The binder covers a patch of a Clostridium FMN-binding protein formed by a β-strand and a neighbouring helix, where charged side chains surround a few hydrophobic ones. It is a 125-residue nanobody, numbered sequentially along its chain rather than by an antibody scheme.

Target sequence: MIHNVKLSHLNDGVYSGEYKSGRWTNSVNVNIKDHKITKIHIVKDVIIKKDDVREKLFKKVIEKQNIDVDAISGATVTSKAYLKSIENALKK

Starting nanobody sequence: EVQLLESGGGLVQPGGSLRLSCAASGRTSSIVLMGWFRQAPGKGREFVATIYWASGITYYGDSVKGRFTISRDNSKNTAYLQMNSLRAEDTAVYYCAADESFNKDVDDSSGYDYWGQGTQVTVSS

Predicted structure:
Amino acid sequence: MIHNVKLSHLNDGVYSGEYKSGRWTNSVNVNIKDHKITKIHIVKDVIIKKDDVREKLFKKVIEKQNIDVDAISGATVTSKAYLKSIENALKK
Amino acid sequence: EVQLLESGGGLVQPGGSLRLSCAASGRTSSIVLMGWFRQAPGKGREFVATIYWASGITYYGDSVKGRFTISRDNSKNTAYLQMNSLRAEDTAVYYCAADESFNKDVDDSSGYDYWGQGTQVTVSS
């Protein structure tokens, strides 16, 4: 389950998060500046990846400024794994 | 550890065309964004165009939209900038830039970690 994050409570910085789930294990660094997500960098990617899924999903996250976005069609499990890593980075 | 090498710069008359290339080497599998900025004498770097490497989604600066086209060839790790209908104000050093991150502001030069050495484009009669 993916929860909304409150960006307004985050200071500027780089936040790291990981989601451990076998072949969907992944980790990200998320840059926050002025309470906005400005960068998402995949540090460790899922084992079976479709490169355009990451680009489409992270574009949605950045445009909405929230992780409560629809999964990419045909890649629901992978989408949720990426979103969980971002949630884990930002809820700290 | 991405290295970028630009080519294709030169002198061209107004209304002419020029094609820039930017070949990437090193850890090229990590590239997410690749594009161009330009810098005229006495000015800051101006966003020209960028492309998301995997999807091919493109973005253009307002001053070049409709005249310039960015593309890429993933098998050669090379991005291309086709510059048509060139004007004197397009005279600048053009820098290839790349990044390993998904950026909110793709037109912000501070969001790109890797830079080429630049290639001069001069539009003059």

All structures and outcomes here are computed, and none reflects a measured affinity. Initially, the nanobody's CDR3 loop lies along target strand residues T38 to H41 and reaches the helix, while CDR2 meets helix residues D51 and E55. Each design is compared with the parent sequence, the best found up to that point. Substitutions always refer to the binder.

## Design 1

S55T+Y59K+F102W alters two loops. In CDR2, S55 hydrogen-bonds to target E55 and Y59 grazes target K59. In CDR3, F102 pairs backbones with target I40 and rests against I40, R54, E55 and F58.

Computed binding goes down sharply, and no reliable complex forms. Tryptophan may be too large for the site, but the three effects cannot be separated.

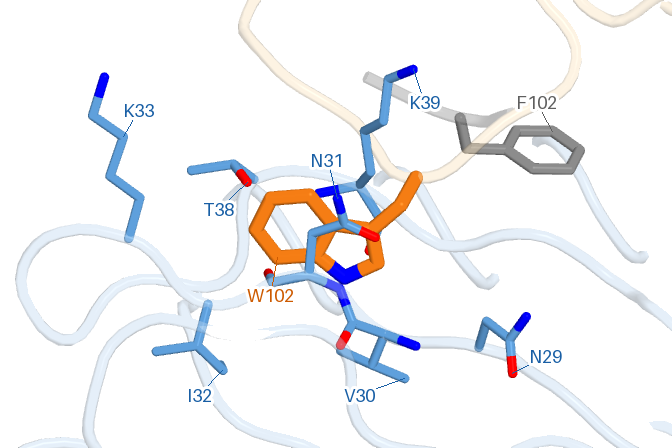
F102W is overlaid on the parent pose near target N29 to K33, T38 and K39, with the old side chain gray, the new one orange and target residues blue. In every panel, a dashed line is a polar contact in that particular model; the description keeps to bonds found in a majority of the models.

## Design 2

S101L+N103D changes the CDR3 residues flanking F102. Both touch target K39, and S101 also touches H41.

The result is a large predicted loss, with no dependable placement of the nanobody. Aspartate would seem to suit the lysine, so crowding by leucine is a plausible, unproven cause.

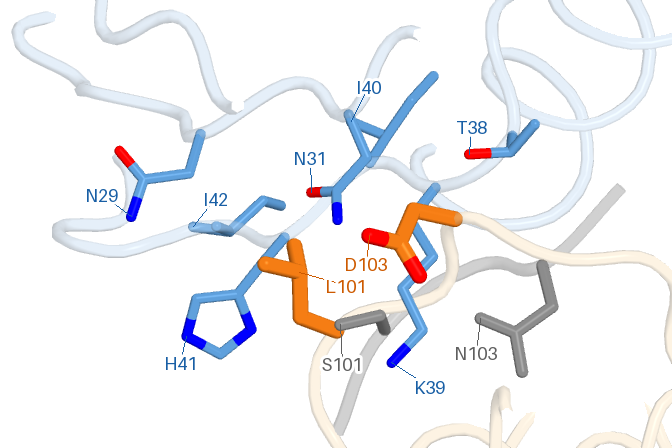
S101L+N103D is overlaid on the parent pose beside target T38 to I42.

## Design 3

S55T+N103L+G111L replaces the serine bonded to target E55 and two CDR3 residues at target K39, which N103 touches and G111 hydrogen-bonds through its backbone.

The combination is predicted to be advantageous and becomes the parent sequence. T55 keeps the hydrogen bonds and adds contact with target D52 and E55, while both leucines preserve their predecessors' interactions. Binder F102 trades target R54 and E55 for K59 and I62, and binder E100 settles against H41. Threonine adds a methyl group without giving up the hydroxyl, and leucine may suit the lysine's hydrocarbon stem, though the credit cannot be divided.

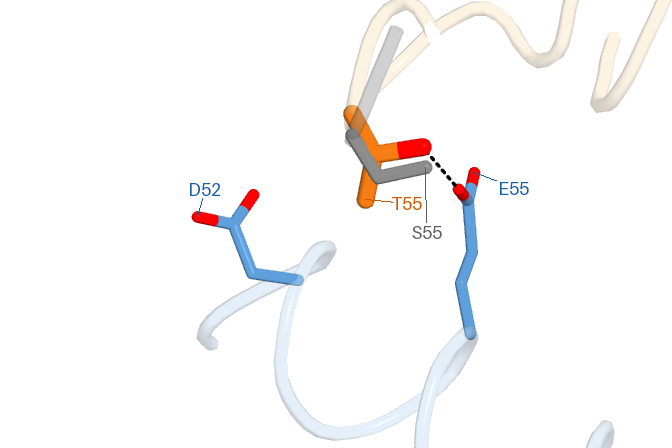
S55T is shown with target D52 and E55.

## Design 4

A54L+E100I+S101D acts on both target elements. A54 touches helix residues D51 and E55, with a backbone hydrogen bond to the latter. E100 lies against strand residue H41, and S101 against K39 and H41.

The trio is predicted to be severely damaging, leaving the binding mode unresolved. Two small side chains grow at once, and either might obstruct a close approach.

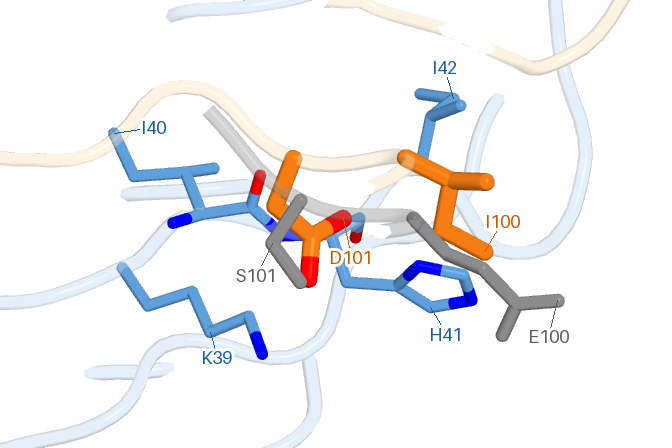
E100I and S101D are shown with target K39 to I42.

## Design 5

S101Q alone lengthens the serine lying against target K39 and H41.

Computed binding falls steeply, and the nanobody has no well-defined position. Glutamine is also polar and uncharged, so size is the likely problem. This position may thus account for the losses in designs 2 and 4.

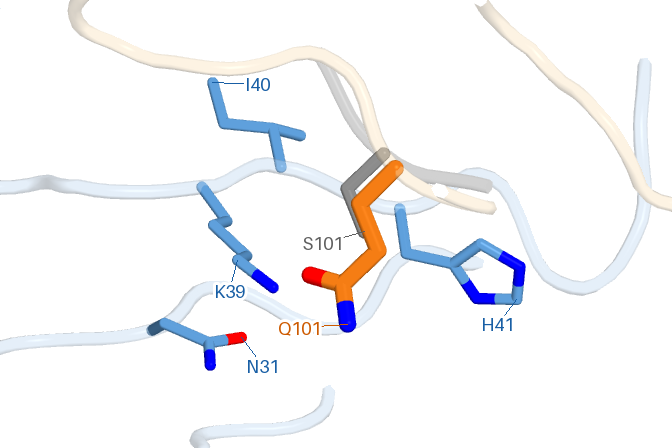
S101Q is shown with target N31, K39, I40 and H41.

## Design 6

L33P+I57N changes one residue in CDR1 and one in CDR2, neither in steady contact with the target.

Computed binding goes up, and both substitutions are carried forward. N57 forms a hydrogen bond to target E55, and binder F102 regains contact with that glutamate, although A54 loses its backbone bond to it. An amide donor suits a carboxylate, which may explain the gain. P33 makes no steady contact, but an effect on loop shape remains possible.

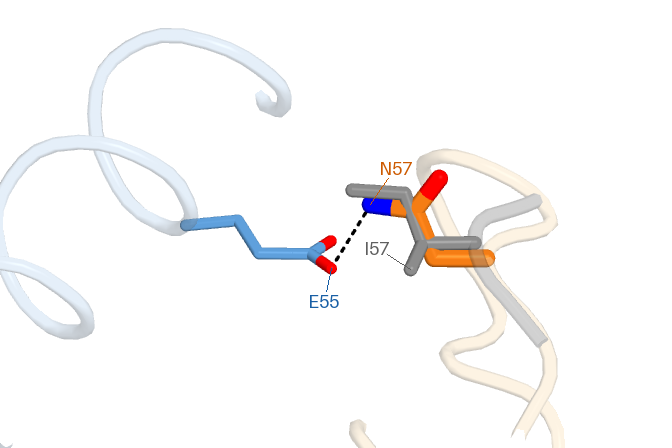
I57N is shown with target E55.

## Design 7

Y52R puts a positive charge in place of the CDR2 tyrosine that leans on target E55.

This gives a predicted loss. R52 forms a salt bridge with E55, but binder T55 loses both its hydrogen bond to that residue and its contact with D52. Arginine may compete for a carboxylate that already has good partners.

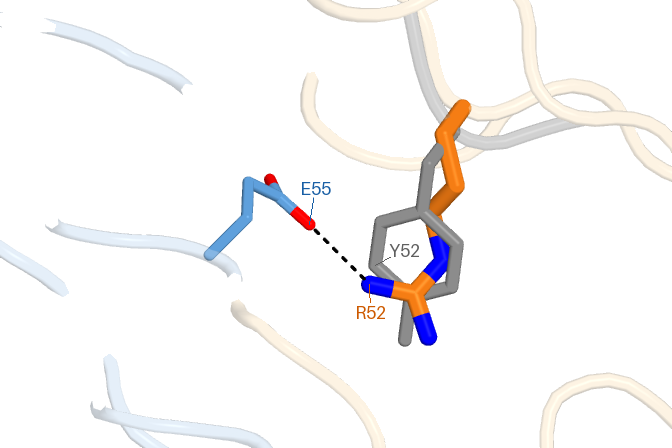
Y52R is shown with target E55.

## Design 8

E100Y exchanges the CDR3 glutamate against target H41 for an aromatic residue.

A predicted gain follows, and Y100 joins the parent sequence. The tyrosine still contacts H41, and binder T55 now reaches target D51. A flat ring probably covers the histidine better than a flexible, charged side chain does.

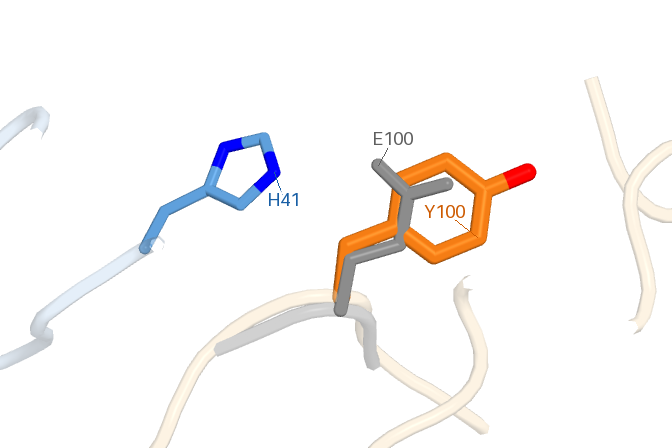
E100Y is shown with target H41.

## Design 9

In Y52L+T55G+S101T, the affected residues are Y52, against target E55; T55, which touches D51 and D52 and hydrogen-bonds to E55; and S101, against K39 and H41.

Computed binding drops heavily, with no credible docking arrangement. CDR2 gives up a ring and a hydroxyl while position 101 gains a methyl group, and any of these could be responsible.

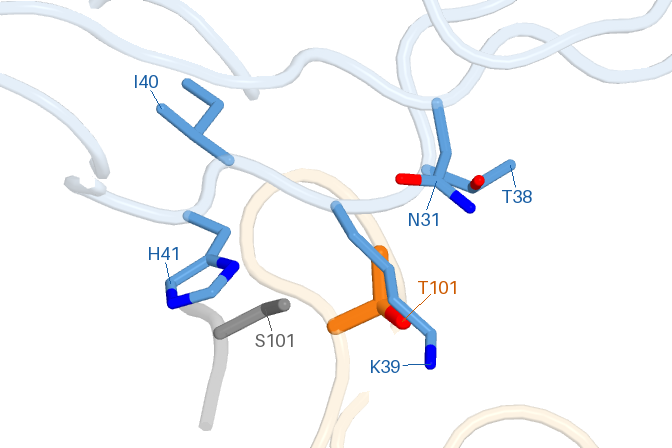
S101T is overlaid on the parent pose near target N31 and T38 to H41.

## Design 10

Y59F+S101V+L111V replaces Y59, now at the fringe of target E55; S101, against K39 and H41; and L111, which touches K39 and hydrogen-bonds to it through the backbone.

The predicted loss is large, and the complex is poorly defined. Valine again enlarges position 101, consistent with limited room there, though the other substitutions may contribute.

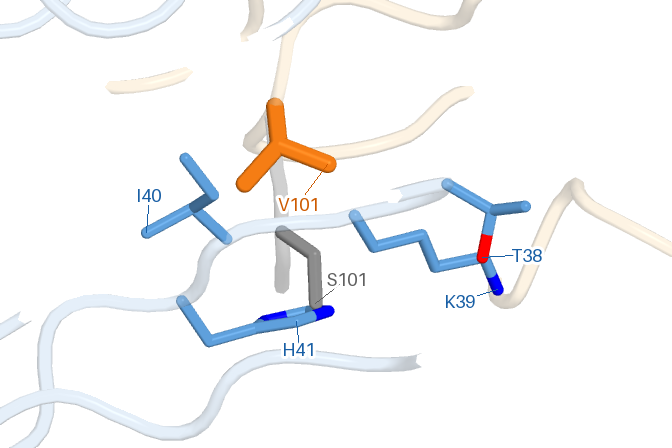
S101V is shown with target T38 to H41.

## Design 11

T55S+D99L+F102I changes T55 at target D51, D52 and E55, along with D99, which forms a salt bridge to K39. It also replaces F102, whose backbone pairs with I40 and whose ring currently meets R54, E55 and F58.

Together they are predicted to be highly damaging, and no stable binding mode emerges. Serine supports a complex in the starting nanobody, so the missing charge or ring is the likelier cause.

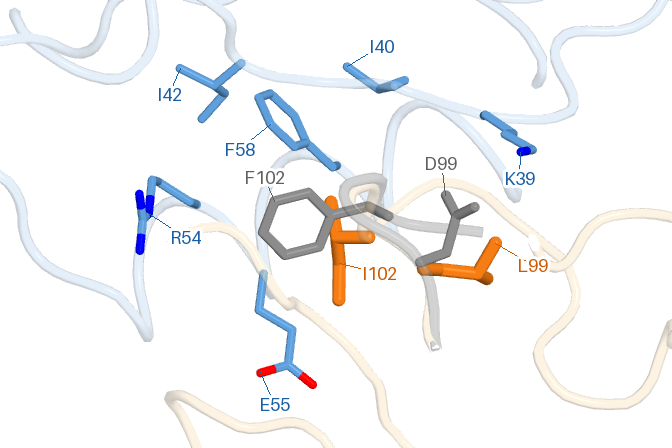
D99L and F102I are overlaid on the parent pose near target K39, I40, I42, R54, E55 and F58.

## Design 12

L111D introduces an acid where leucine lies against target K39 and offers it a backbone hydrogen bond.

Computed binding goes down. D111 keeps the backbone bond but loses the close contact and forms no salt bridge, while binder T55 loses touch with target D51. Covering the lysine's stem appears more useful here than adding an opposite charge.

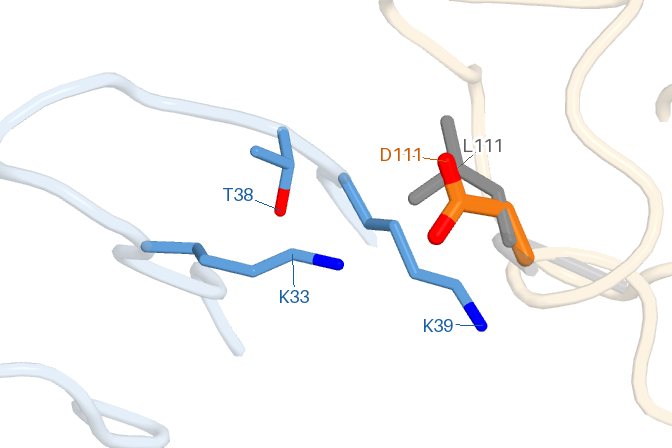
L111D is shown with target K33, T38 and K39.

## Design 13

Y52S+T55L+F102L replaces three residues that meet target E55. T55 also touches D51 and D52, and F102 touches R54 and F58 while pairing backbones with I40.

A major predicted loss results, with the nanobody's placement uncertain. Removing two rings and the threonine hydroxyl probably strips away much of the contact with the helix.

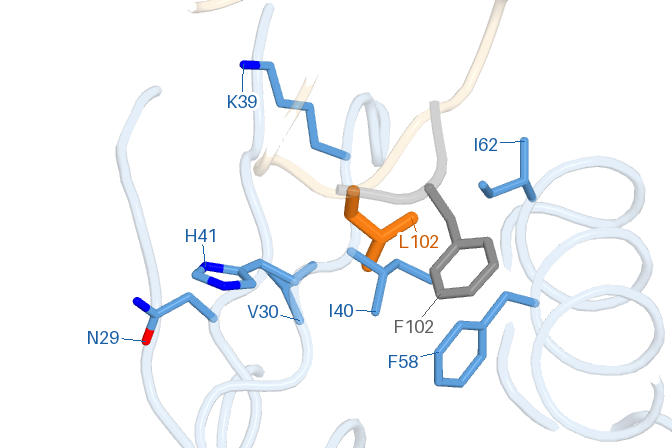
F102L is overlaid on the parent pose near target K39 to H41, F58 and I62.

## Design 14

T55A+D113E shortens the threonine at target D51, D52 and E55, and lengthens a CDR3 aspartate that forms a salt bridge with K39 in the parent sequence.

The pair is predicted to be damaging. A55 retains only a backbone hydrogen bond to E55, E113 has no steady target contact, and binder F102 loses R54. Either the missing hydroxyl or the displaced carboxylate could explain the decline.

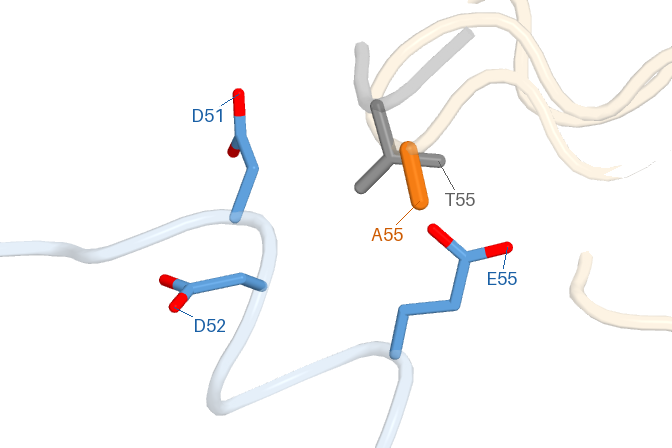
T55A is shown with target D51, D52 and E55.

## Design 15

K104V replaces the CDR3 lysine that pairs backbones with target T38 and lies against T38 and I62.

Computed binding decreases. V104 keeps the same interactions, so the contacts do not explain the result. Lysine's length or charge may matter.

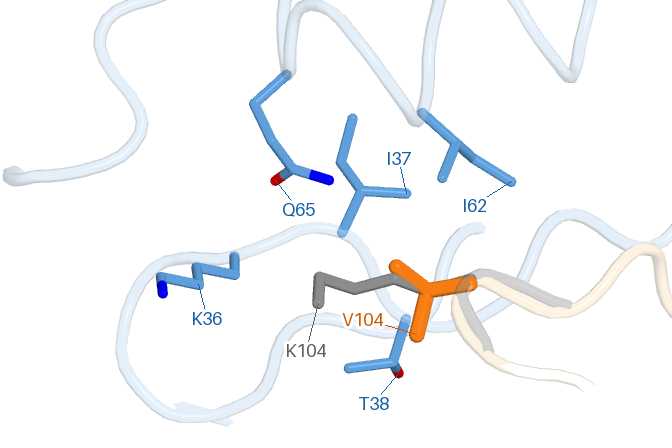
K104V is shown with target K36, I37, T38, I62 and Q65.

## Design 16

F102Y+K104D modifies the residues whose backbones pair with target I40 and T38. F102 also touches R54, E55 and F58, and K104 touches T38 and I62.

Predicted binding falls a long way, and no trustworthy complex remains. A hydroxyl may fit poorly near F58, and aspartate removes both the length and the positive charge of lysine, but neither effect is isolated.

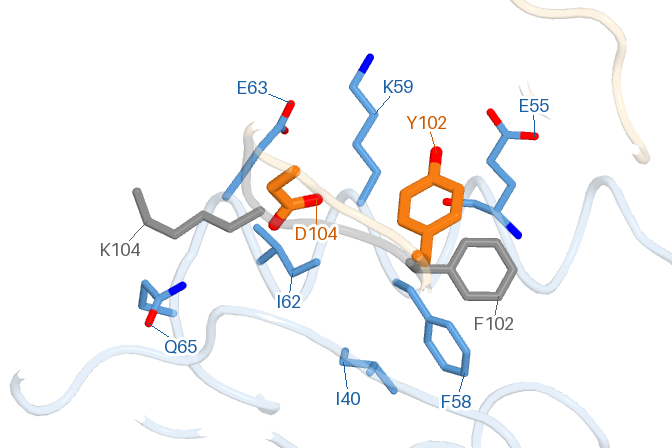
F102Y+K104D is overlaid on the parent pose near target I40, E55, F58, K59, I62, E63 and Q65.

## Design 17

Y52F+F102P removes the hydroxyl from the tyrosine at target E55 and replaces the phenylalanine that pairs with I40 and meets R54, E55 and F58.

The predicted damage is severe, leaving no clear binding orientation. Proline is the stronger suspect, since it has no backbone NH for strand pairing and no aromatic ring.

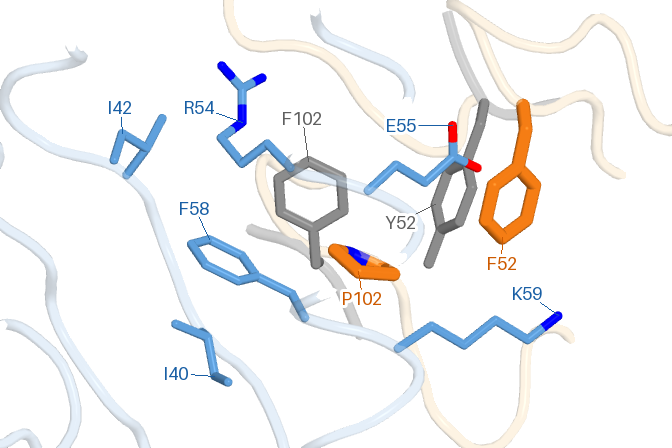
Y52F+F102P is shown with target I40, I42, R54, E55, F58 and K59.

## Design 18

L103P+K104L+L111G replaces both leucines against target K39, along with the lysine that pairs with T38 and touches I62.

Computed binding goes down markedly, and the nanobody cannot be placed reliably. Glycine at 111 supports a complex in the starting sequence, so distortion of CDR3 by proline, perhaps compounded by losing K104, seems more likely.

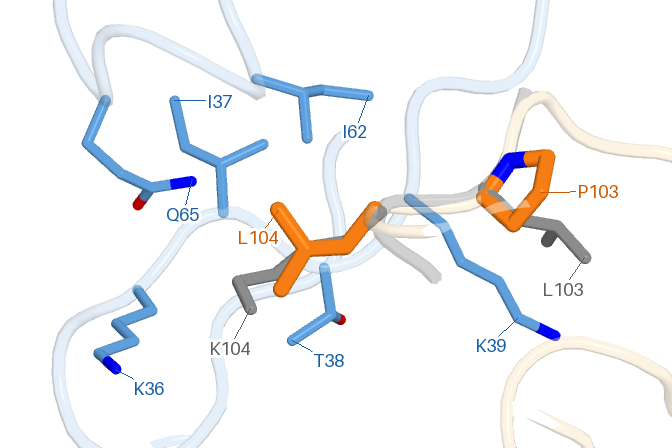
L103P and K104L are shown with target K36 to K39, I62 and Q65.

## What the predictions favor

Design 8 is the best overall, carrying L33P+S55T+I57N+E100Y+N103L+G111L. Its computed binding is far better than that of the starting nanobody, and its interface is predicted with confidence.

Final nanobody sequence: EVQLLESGGGLVQPGGSLRLSCAASGRTSSIVPMGWFRQAPGKGREFVATIYWATGNTYYGDSVKGRFTISRDNSKNTAYLQMNSLRAEDTAVYYCAADYSFLKDVDDSSLYDYWGQGTQVTVSS

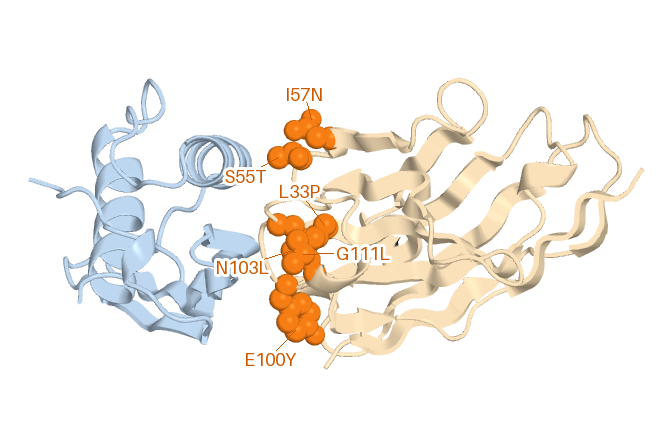
The final complex shows the target in pale blue and the binder in pale orange, with side chains that differ from the start as orange spheres.

Along the target strand, the predictions favor a CDR3 whose backbone pairs with I40 and T38 through binder F102 and K104. Phenylalanine at 102 bridges to the helix at F58, and every design replacing it fares much worse, although always with other substitutions present. Lysine at 104 outperforms valine. Target H41 is best matched by tyrosine at binder position 100, next to a small serine at 101. Target K39 is served by leucines at 103 and 111 and by salt bridges from D99 and D113.

On the helix, the predictions favor neutral partners for target E55: tyrosine at binder position 52 for contact, and threonine at 55 and asparagine at 57 for hydrogen bonds. Small A54 sits against target D51.

They argue against enlarging S101, placing proline in the strand-pairing stretch of CDR3, and adding charges merely because an opposite charge is nearby, as both Y52R and L111D lower computed binding.